Minibinder design against 3-hydroxydecanoyl-[ACP] dehydratase

The target is 3-hydroxydecanoyl-[ACP] dehydratase: MSREPQPIDADRIASLIPHQGAMSLWDRVLEWDDASIRLLAERHRDPAHPLRSGGRLRAVHLCEYGAQAMAVHGGLRASRAGGVARPGLLVALRVVALHVARIDDLPGALEGEARLLMDGDSGWQYQFRILHAGSLLAEGRAAVMPAPATQPD

The starting minibinder is: DELEKEFEELVEKLKDDPSFAFLVAIYFVVIGDKELKKKLKKILKKYGKEDEIKGSEEYYKEIFE

Predicted structure:
């Protein structure tokens, strides 16, 4: 179906995840496939950003950007399969590296990546990376587990 | 100090937000000073959110080990 591509904008992103309003952090999906997603965020300099404290946006919150990138990817995968995203539980966060202290003063967009490293019956593993102007700001790995369900064997 | 006050600011704003448990978890993983963690735990108890620490530890084992 070759029509003008529909952008995956902030409203569509918010519909794929439980986060609402200003806590839905990504503004646009740049590209995605079954293994990965790239996203863009432009509101980190907004003084009203909900994760600001003490007049700044600390880089620790790039982990939330990463978690939301993973959630958006999962939602898009489920939608392509004709369903809705299944609840996932973030059960591990590790190998977190932050290379900056704050992000509220960075001109230009943040770019996010989430890459699916393992897709198994018991869950998923992702790597996330957050970049600005080609420089890595933060990265980490996360394990997501589907919500428990009773499965007869 | 400044981080402690800033954390309390976030707790007041976000304690009922779906992201709150993860907010707590990333602070405890990334800001790993043991004395600071004690202060952050006191803030959580002040807001009736001490159970978020235990729930996070069950789900985010790598964060607290």
């Amino acid at each position: 179906m070759s029509r003008e591509p529909q952008p995956i904008d902030a409203d569509r992103i918010a519909s794929l995840i439980p986060h609402q309003g200003a806590m839905s952090l990504w503004d646009r999906v740049l590209e995605w496939d079954d293994a990965s997603i790239r996203l863009l965020a432009e509101r980190h300099r907004d003084p009203a950003h909900p994760l600001r404290s003490g007049g700044r946006l600390r880089a620790v919150h790039l982990c939330e950007y990463g978690a939301q990138a993973m959630a958006v990817h999962g939602g898009l995968r489920a939608s392509r399969a004709g369903g809705v995203a299944r609840p996932g539980l973030l059960v591990a966060l590790r190998v977190v590296a932050l290379h900056v202290a704050r992000i509220d003063d960075l001109p230009g967009a943040l770019e996010g990546e989430a890459r699916l490293l393992m897709d198994g019956d018991s869950g998923w593993q992702y790597q996330f990376r957050i970049l600005h102007a080609g420089s890595l700001l933060a990265e980490g790995r996360a394990a997501v587990m589907p919500a428990p369900a009773t499965q007869p064997d | 100090d400044e981080l402690e006050k800033e954390f309390e600011e976030l707790v007041e704003k976000l304690k009922d937000d779906p992201s709150f448990a993860f907010l707590v978890a990333i602070y405890f993983v990334v800001i790993g000073d043991k004395e600071l963690k004690k202060k952050l735990k006191k803030i959580l108890k002040k807001y009736g959110k001490e159970d978020e620490i235990k729930g996070s530890e069950e789900y985010y084992k790598e964060i607290f080990e």

All structures and outcomes here are computed predictions, with no experimental measurement behind them.

1. L3I+Y59I+E62K leaves predicted affinity about where it was. The new isoleucines keep their predecessors' partners, target R58 for position 3 and target V91 for position 59, while K62 gives up a marginal contact with target A92 and R94. The starting design remains the running best.

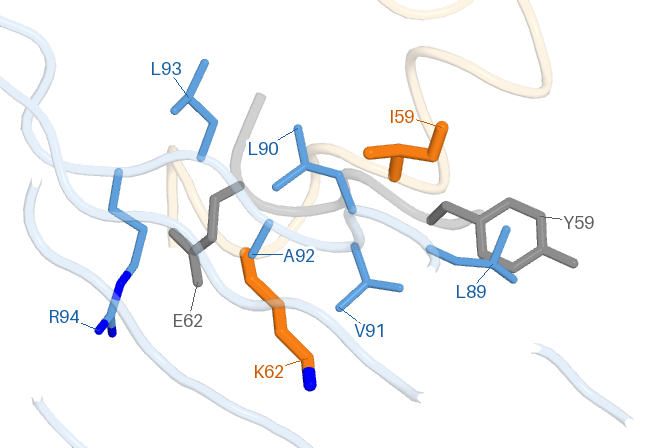
Y59I+E62K beside target V91, A92 and R94, with old side chains gray, new ones orange and target residues blue. Throughout, dashed lines are the polar contacts of just the one model drawn; a bond that most other predictions lack is treated as absent in the text.

2. L3I+E52I+I63Y is favored by the calculation and becomes the running best. In helix 4, Y63 lies against target A92, whereas the isoleucine lay against L93. Binder I3 still meets target R58, and position 52 has no stable partner before or after. The tyrosine makes the visible difference, but the credit cannot be divided among the three.

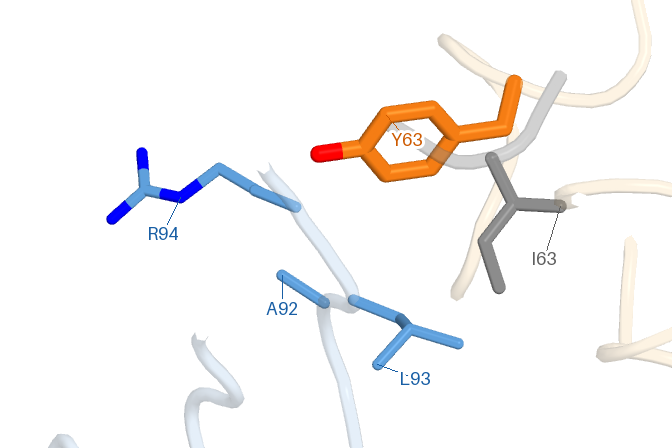
I63Y next to target A92, L93 and R94.

3. With I26G+V30A+D51Y, predicted affinity falls, and the changes are dropped. In helix 2, I26 covered target V60 and C63, and V30 covered V60, V96 and L98. Glycine and alanine only graze this nonpolar patch, while position 51 stays off the target. Lost hydrophobic packing is a likely cause, and glycine may also loosen the helix.

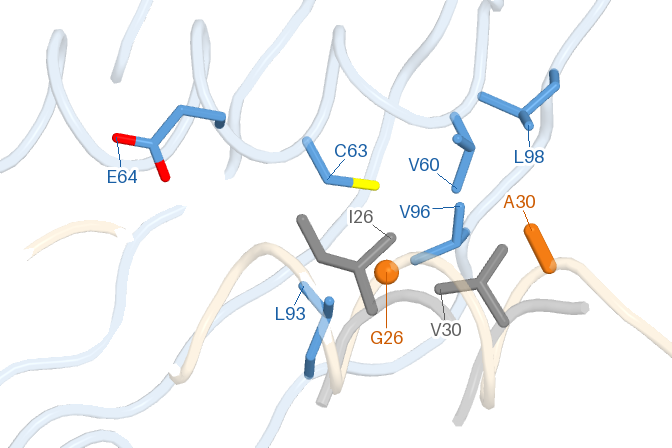
I26G+V30A facing target V60, C63, V96 and L98.

4. I3Q+L14G+F22M weakens the modelled interaction and is set aside. Binder F22 sat among target C63, E64, A67, L90 and L93, but methionine merely brushes L89 and L90. G14 loses the leucine's contact with target M23, although Q3 still reaches R58. The binder also shifts on the target, perhaps because two hydrophobic supports go at once, and its E6 loses the salt bridge to target R56.

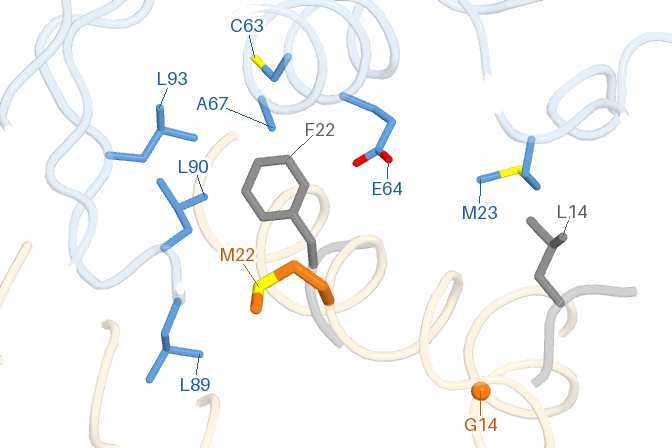
L14G+F22M with target M23, C63, E64, L89 and L90.

5. L10E+L14T is predicted to be very harmful, so the running best stands. These helix 1 leucines rested on the target, L10 on L51 and S53 and L14 on M23. The variant cannot be placed reliably, leaving no new contacts to read. Presumably a carboxylate and a short polar side chain are poor substitutes on this partly greasy surface.

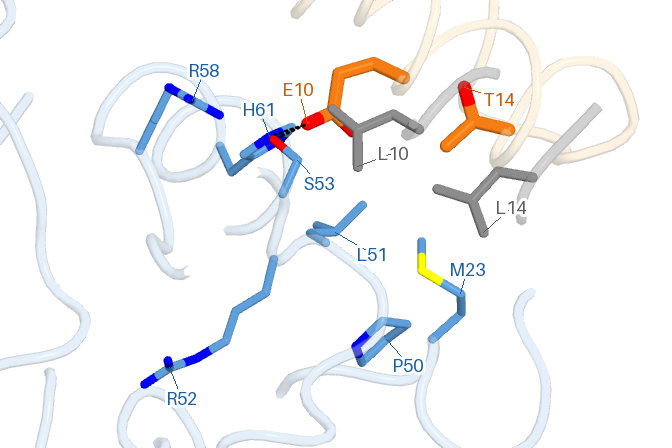
L10E+L14T and target M23, L51 and S53.

6. A21Y+F22N raises predicted affinity, and both changes are carried forward. Y21 reaches target L89, where alanine had no steady partner. N22 gives up most of the phenylalanine's packing but keeps target L90 and hydrogen-bonds to E64, while binder S19 loses its bonds to target H19 and E64. An amide plausibly suits that carboxylate better than a phenyl ring does, though the gain could equally come from the tyrosine.

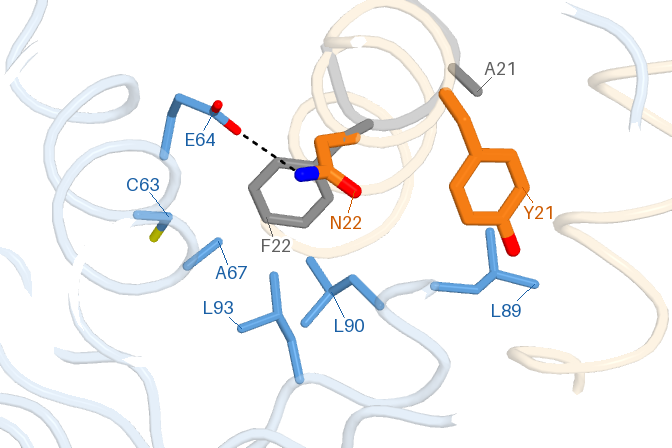
A21Y+F22N near target E64, L89 and L90.

7. The calculation disfavors L14N+Y59T+Y63V, which is not kept. N14 trades packing on target M23 for a hydrogen bond to the backbone of P50. T59 holds target V91 but not L89, and V63 loses a faint contact with A92. The bond from binder N22 to target E64 also disappears. New contacts elsewhere apparently fail to repay these losses.

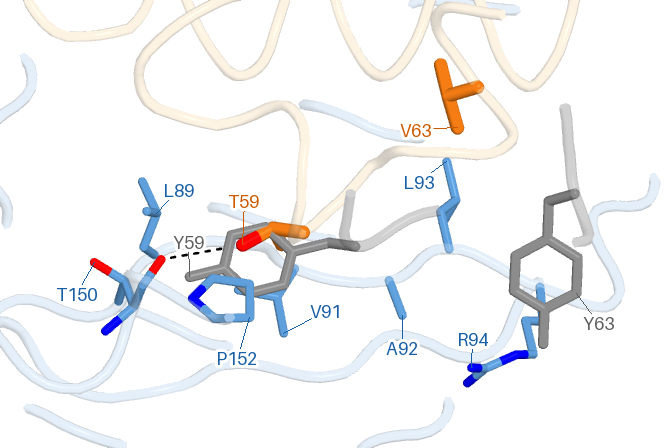
Y59T+Y63V along target L89, V91 and A92.

8. Predicted affinity falls sharply with Y21A+I26G+Y63I, and the running best is unchanged. Y21 had lain on target L89, I26 on C63 and E64, and Y63 lightly on A92; the variant has no trustworthy placement. Two changes undo earlier ones, and glycine at 26 again appears in a losing design. Stripping two side chains from the contact face of helix 2 probably matters most.

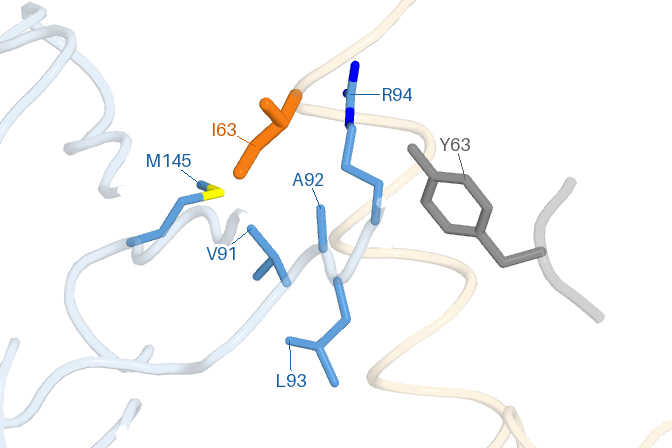
Y63I near target A92 and L93, with the variant superposed on the earlier design's pose.

9. E12K+D51S+E62K is predicted to be harmless, but offers no clear gain and is not adopted. Positions 12 and 62 have no lasting target contact with either charge, which may be why the reversals are tolerated. S51 just grazes target D153, and binder Y60 loses its hydrogen bond to the backbone of target L90 without an evident net cost.

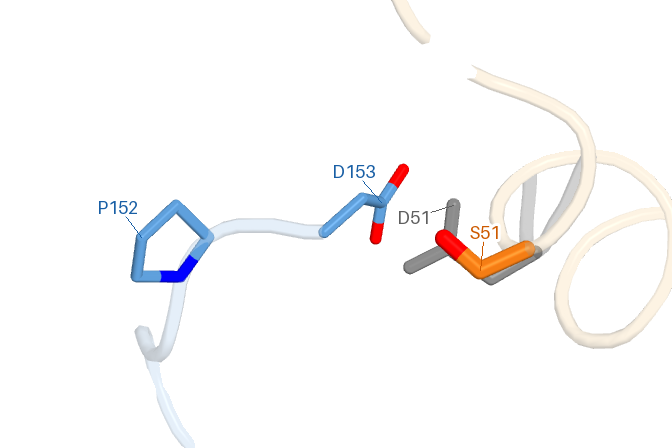
D51S beside target P152 and D153.

10. E6L+L10M+Y63Q makes the modelled interaction much weaker and is discarded. Binder E6 lay on target S53 and G54 and formed salt bridges with R56 and R58. Leucine touches target R58 and H61 but cannot pair with a charge. M10 loses the contacts with target L51 and S53, and Q63 has no steady partner. The damage most likely comes from loosening helix 1 on this target loop.

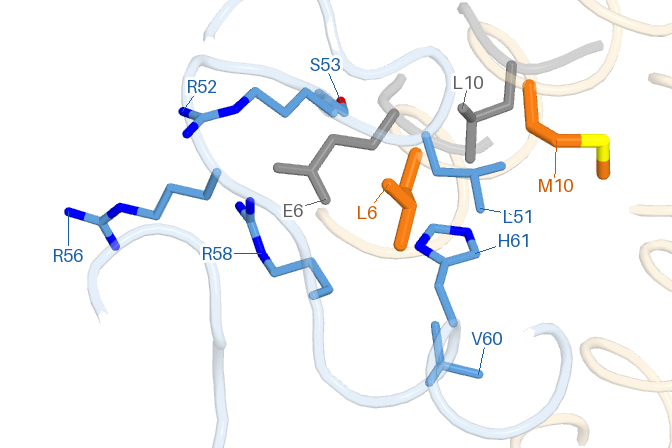
E6L+L10M at target L51, S53, R56, R58 and H61.

11. E6A+D16E is strongly disfavored by the calculation and goes no further. No reliable bound arrangement emerges. D16 sat in a binder loop without a stable target contact, and glutamate preserves its charge, so suspicion falls on removing the E6 carboxylate from target R56 and R58. That remains an inference, since the two changes come together.

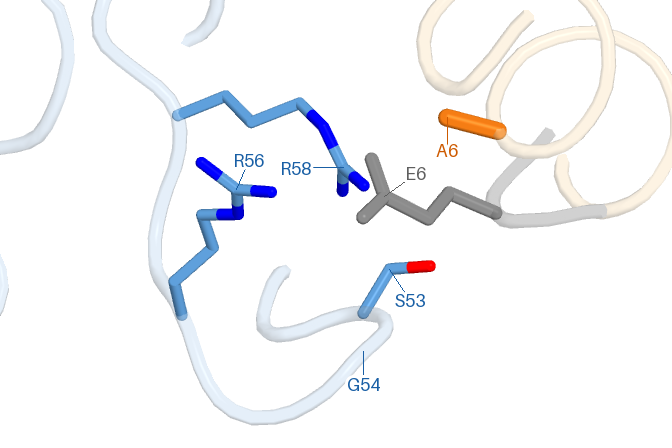
E6A with target S53, G54, R56 and R58.

12. E6Y+P18I+V30W lowers predicted affinity and is not retained. Y6 still covers target S53 and G54 and hydrogen-bonds to R58, but both salt bridges are gone. Binder I18 adds target H19 to an existing contact with target P18, while W30 keeps target V60 and loses V96. The result fits a need for negative charge at position 6, with tyrosine perhaps a partial substitute.

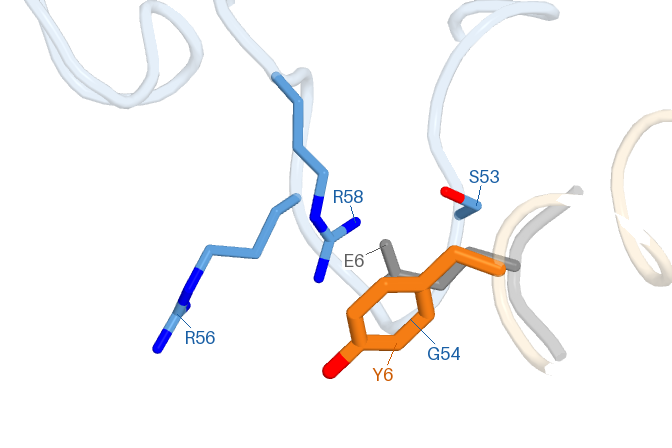
E6Y against target S53, G54, R56 and R58.

13. For L23R+V30A+K49I, predicted affinity drops steeply, leaving the running best in place. Binder L23 hardly reached target H61, whereas arginine lies on target M23 and forms a salt bridge with E64. Meanwhile binder N22 loses its bond to that same glutamate. A30 keeps target V60 but not V96, and position 49 stays out of contact. The arginine may displace a better partner for E64, compounding the thinner packing at 30.

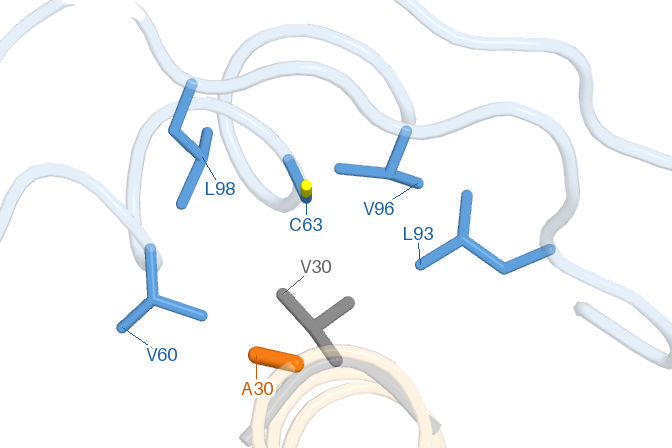
V30A opposite target V60, V96 and L98.

14. I3E+I26N+V30A is predicted to be harmful and is left behind. E3 gains a salt bridge with target R58, which isoleucine only skimmed. However, N26 retains target C63 without E64, A30 scarcely reaches V60 and L98, and binder N22 again loses its hydrogen bond. It seems an extra ion pair cannot make up for a smaller, more polar face on helix 2.

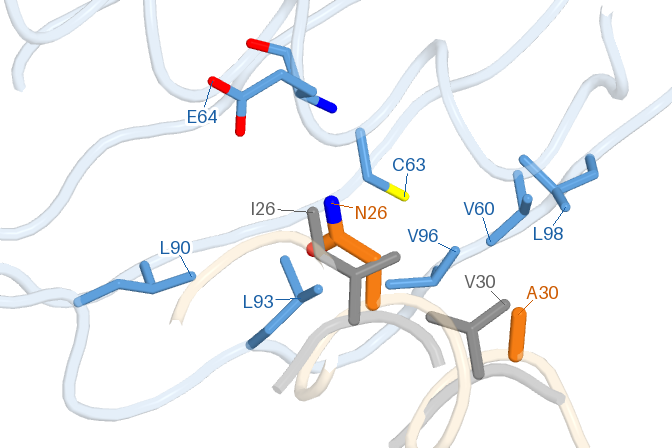
I26N+V30A over target V60, C63, E64 and L98.

15. The modelled interaction gets weaker with I3W+N22I+Y63E, so none of these is kept. Each gains contacts: W3 covers target R58 and V60, I22 sits among E64, A67, L90 and L93, and binder E63 pairs with target R94. But isoleucine cannot hydrogen-bond to target E64 as asparagine did, and binder Y27 comes off target V60 and H61. Those central losses may outweigh the additions.

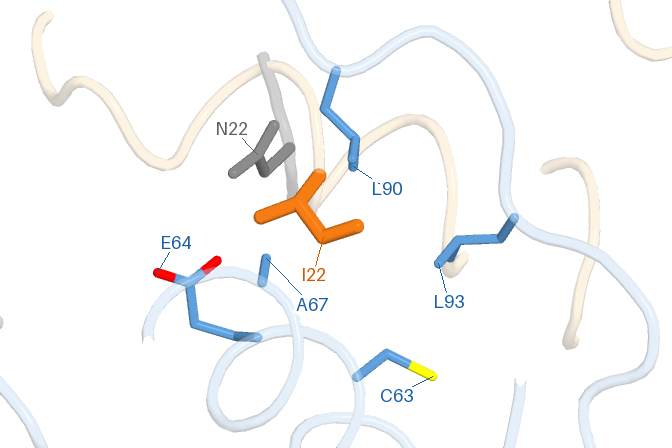
N22I among target E64, A67, L90 and L93.

16. D51S+G55S+S56L is predicted to be helpful and becomes the running best. The contacts do little to explain it: positions 55 and 56 have no steady partner before or after, S51 brushes target D153, and binder I3 settles more firmly on target R58. D51S was also in the neutral trial 9, which points tentatively to the other two changes. Both raise helix propensity and might steady helix 4.

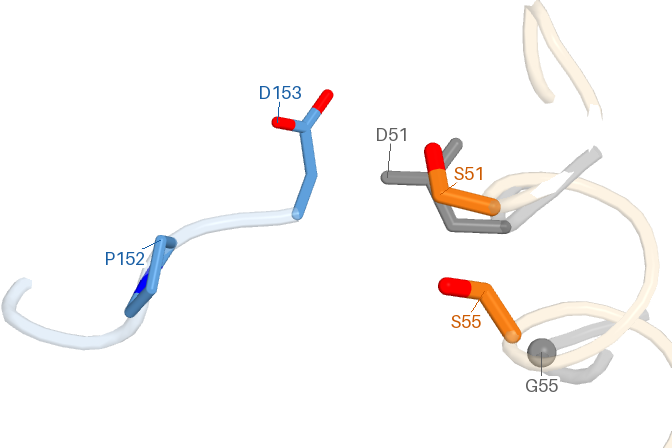
D51S+G55S with target P152 and D153.

17. N22H+Y27M+Y59I is disfavored by the calculation and is not taken up. H22 keeps target L90 but lacks the hydrogen bond to E64, and M27 keeps target V60 but loses H61. I59 still lies on target V91, as in the neutral trial 1, so the helix 2 changes are the likelier cause, although binder Y60 also loses its packing against target L90.

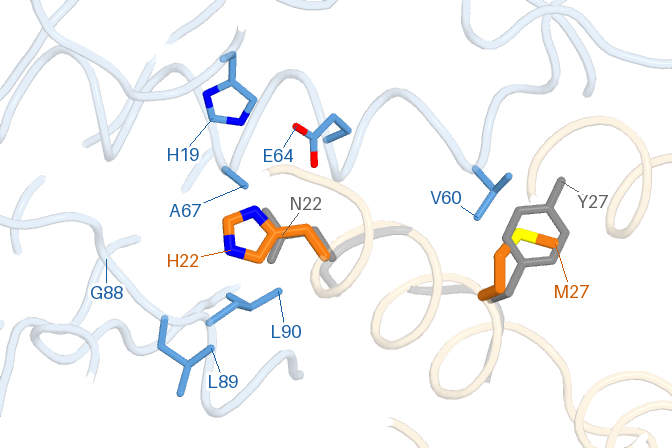
N22H+Y27M near target V60, E64 and L90.

The overall best is the design from trial 16, which carries L3I+A21Y+F22N+D51S+E52I+G55S+S56L+I63Y. The calculation favors it far above the start and models its interface with confidence. Its sequence is: DEIEKEFEELVEKLKDDPSFYNLVAIYFVVIGDKELKKKLKKILKKYGKESIIKSLEEYYKEYFE

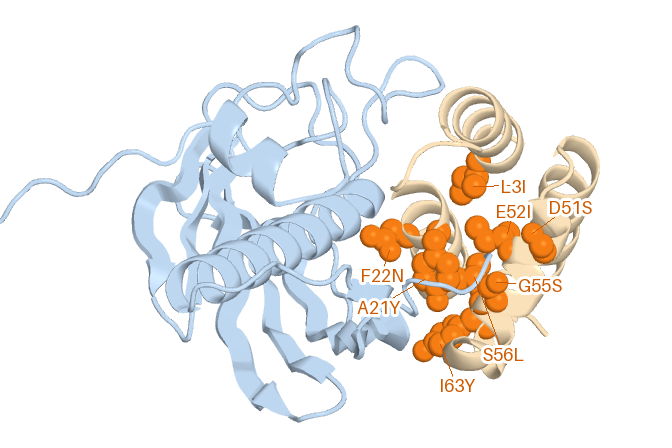
The whole final complex, with the target pale blue, the binder pale orange and side chains that differ from the start as orange spheres.

On helix 1, the predictions favor a glutamate at position 6 to pair with target R56 and R58, together with leucines at 10 and 14 for target L51, S53 and M23. Every variant that replaces one of these fares worse, though always alongside other changes. Binder E2 adds a salt bridge to target R56, and E9 and K13 hydrogen-bond to the backbone of the same loop, but none of these three is varied.

On helix 2, they favor Y21 against target L89 combined with N22, a small amide that hydrogen-bonds to target E64. Beside that pair, I26, Y27 and V30 supply branched and aromatic side chains for the patch around target V60, H61, C63 and L93. On helix 4, Y59 and Y60 follow the target strand from L90 to A92, with Y60 bonding to its backbone. Isoleucine appears tolerable at 59, and helix-friendly residues away from the interface may help.

The predictions argue against neutralizing binder position 6, shrinking the hydrophobic side chains at 10, 14, 26 and 30 or making them polar, and disturbing the bond between N22 and target E64. New salt bridges from positions 3, 23 or 63 do not rescue predicted affinity in designs that give up those central contacts.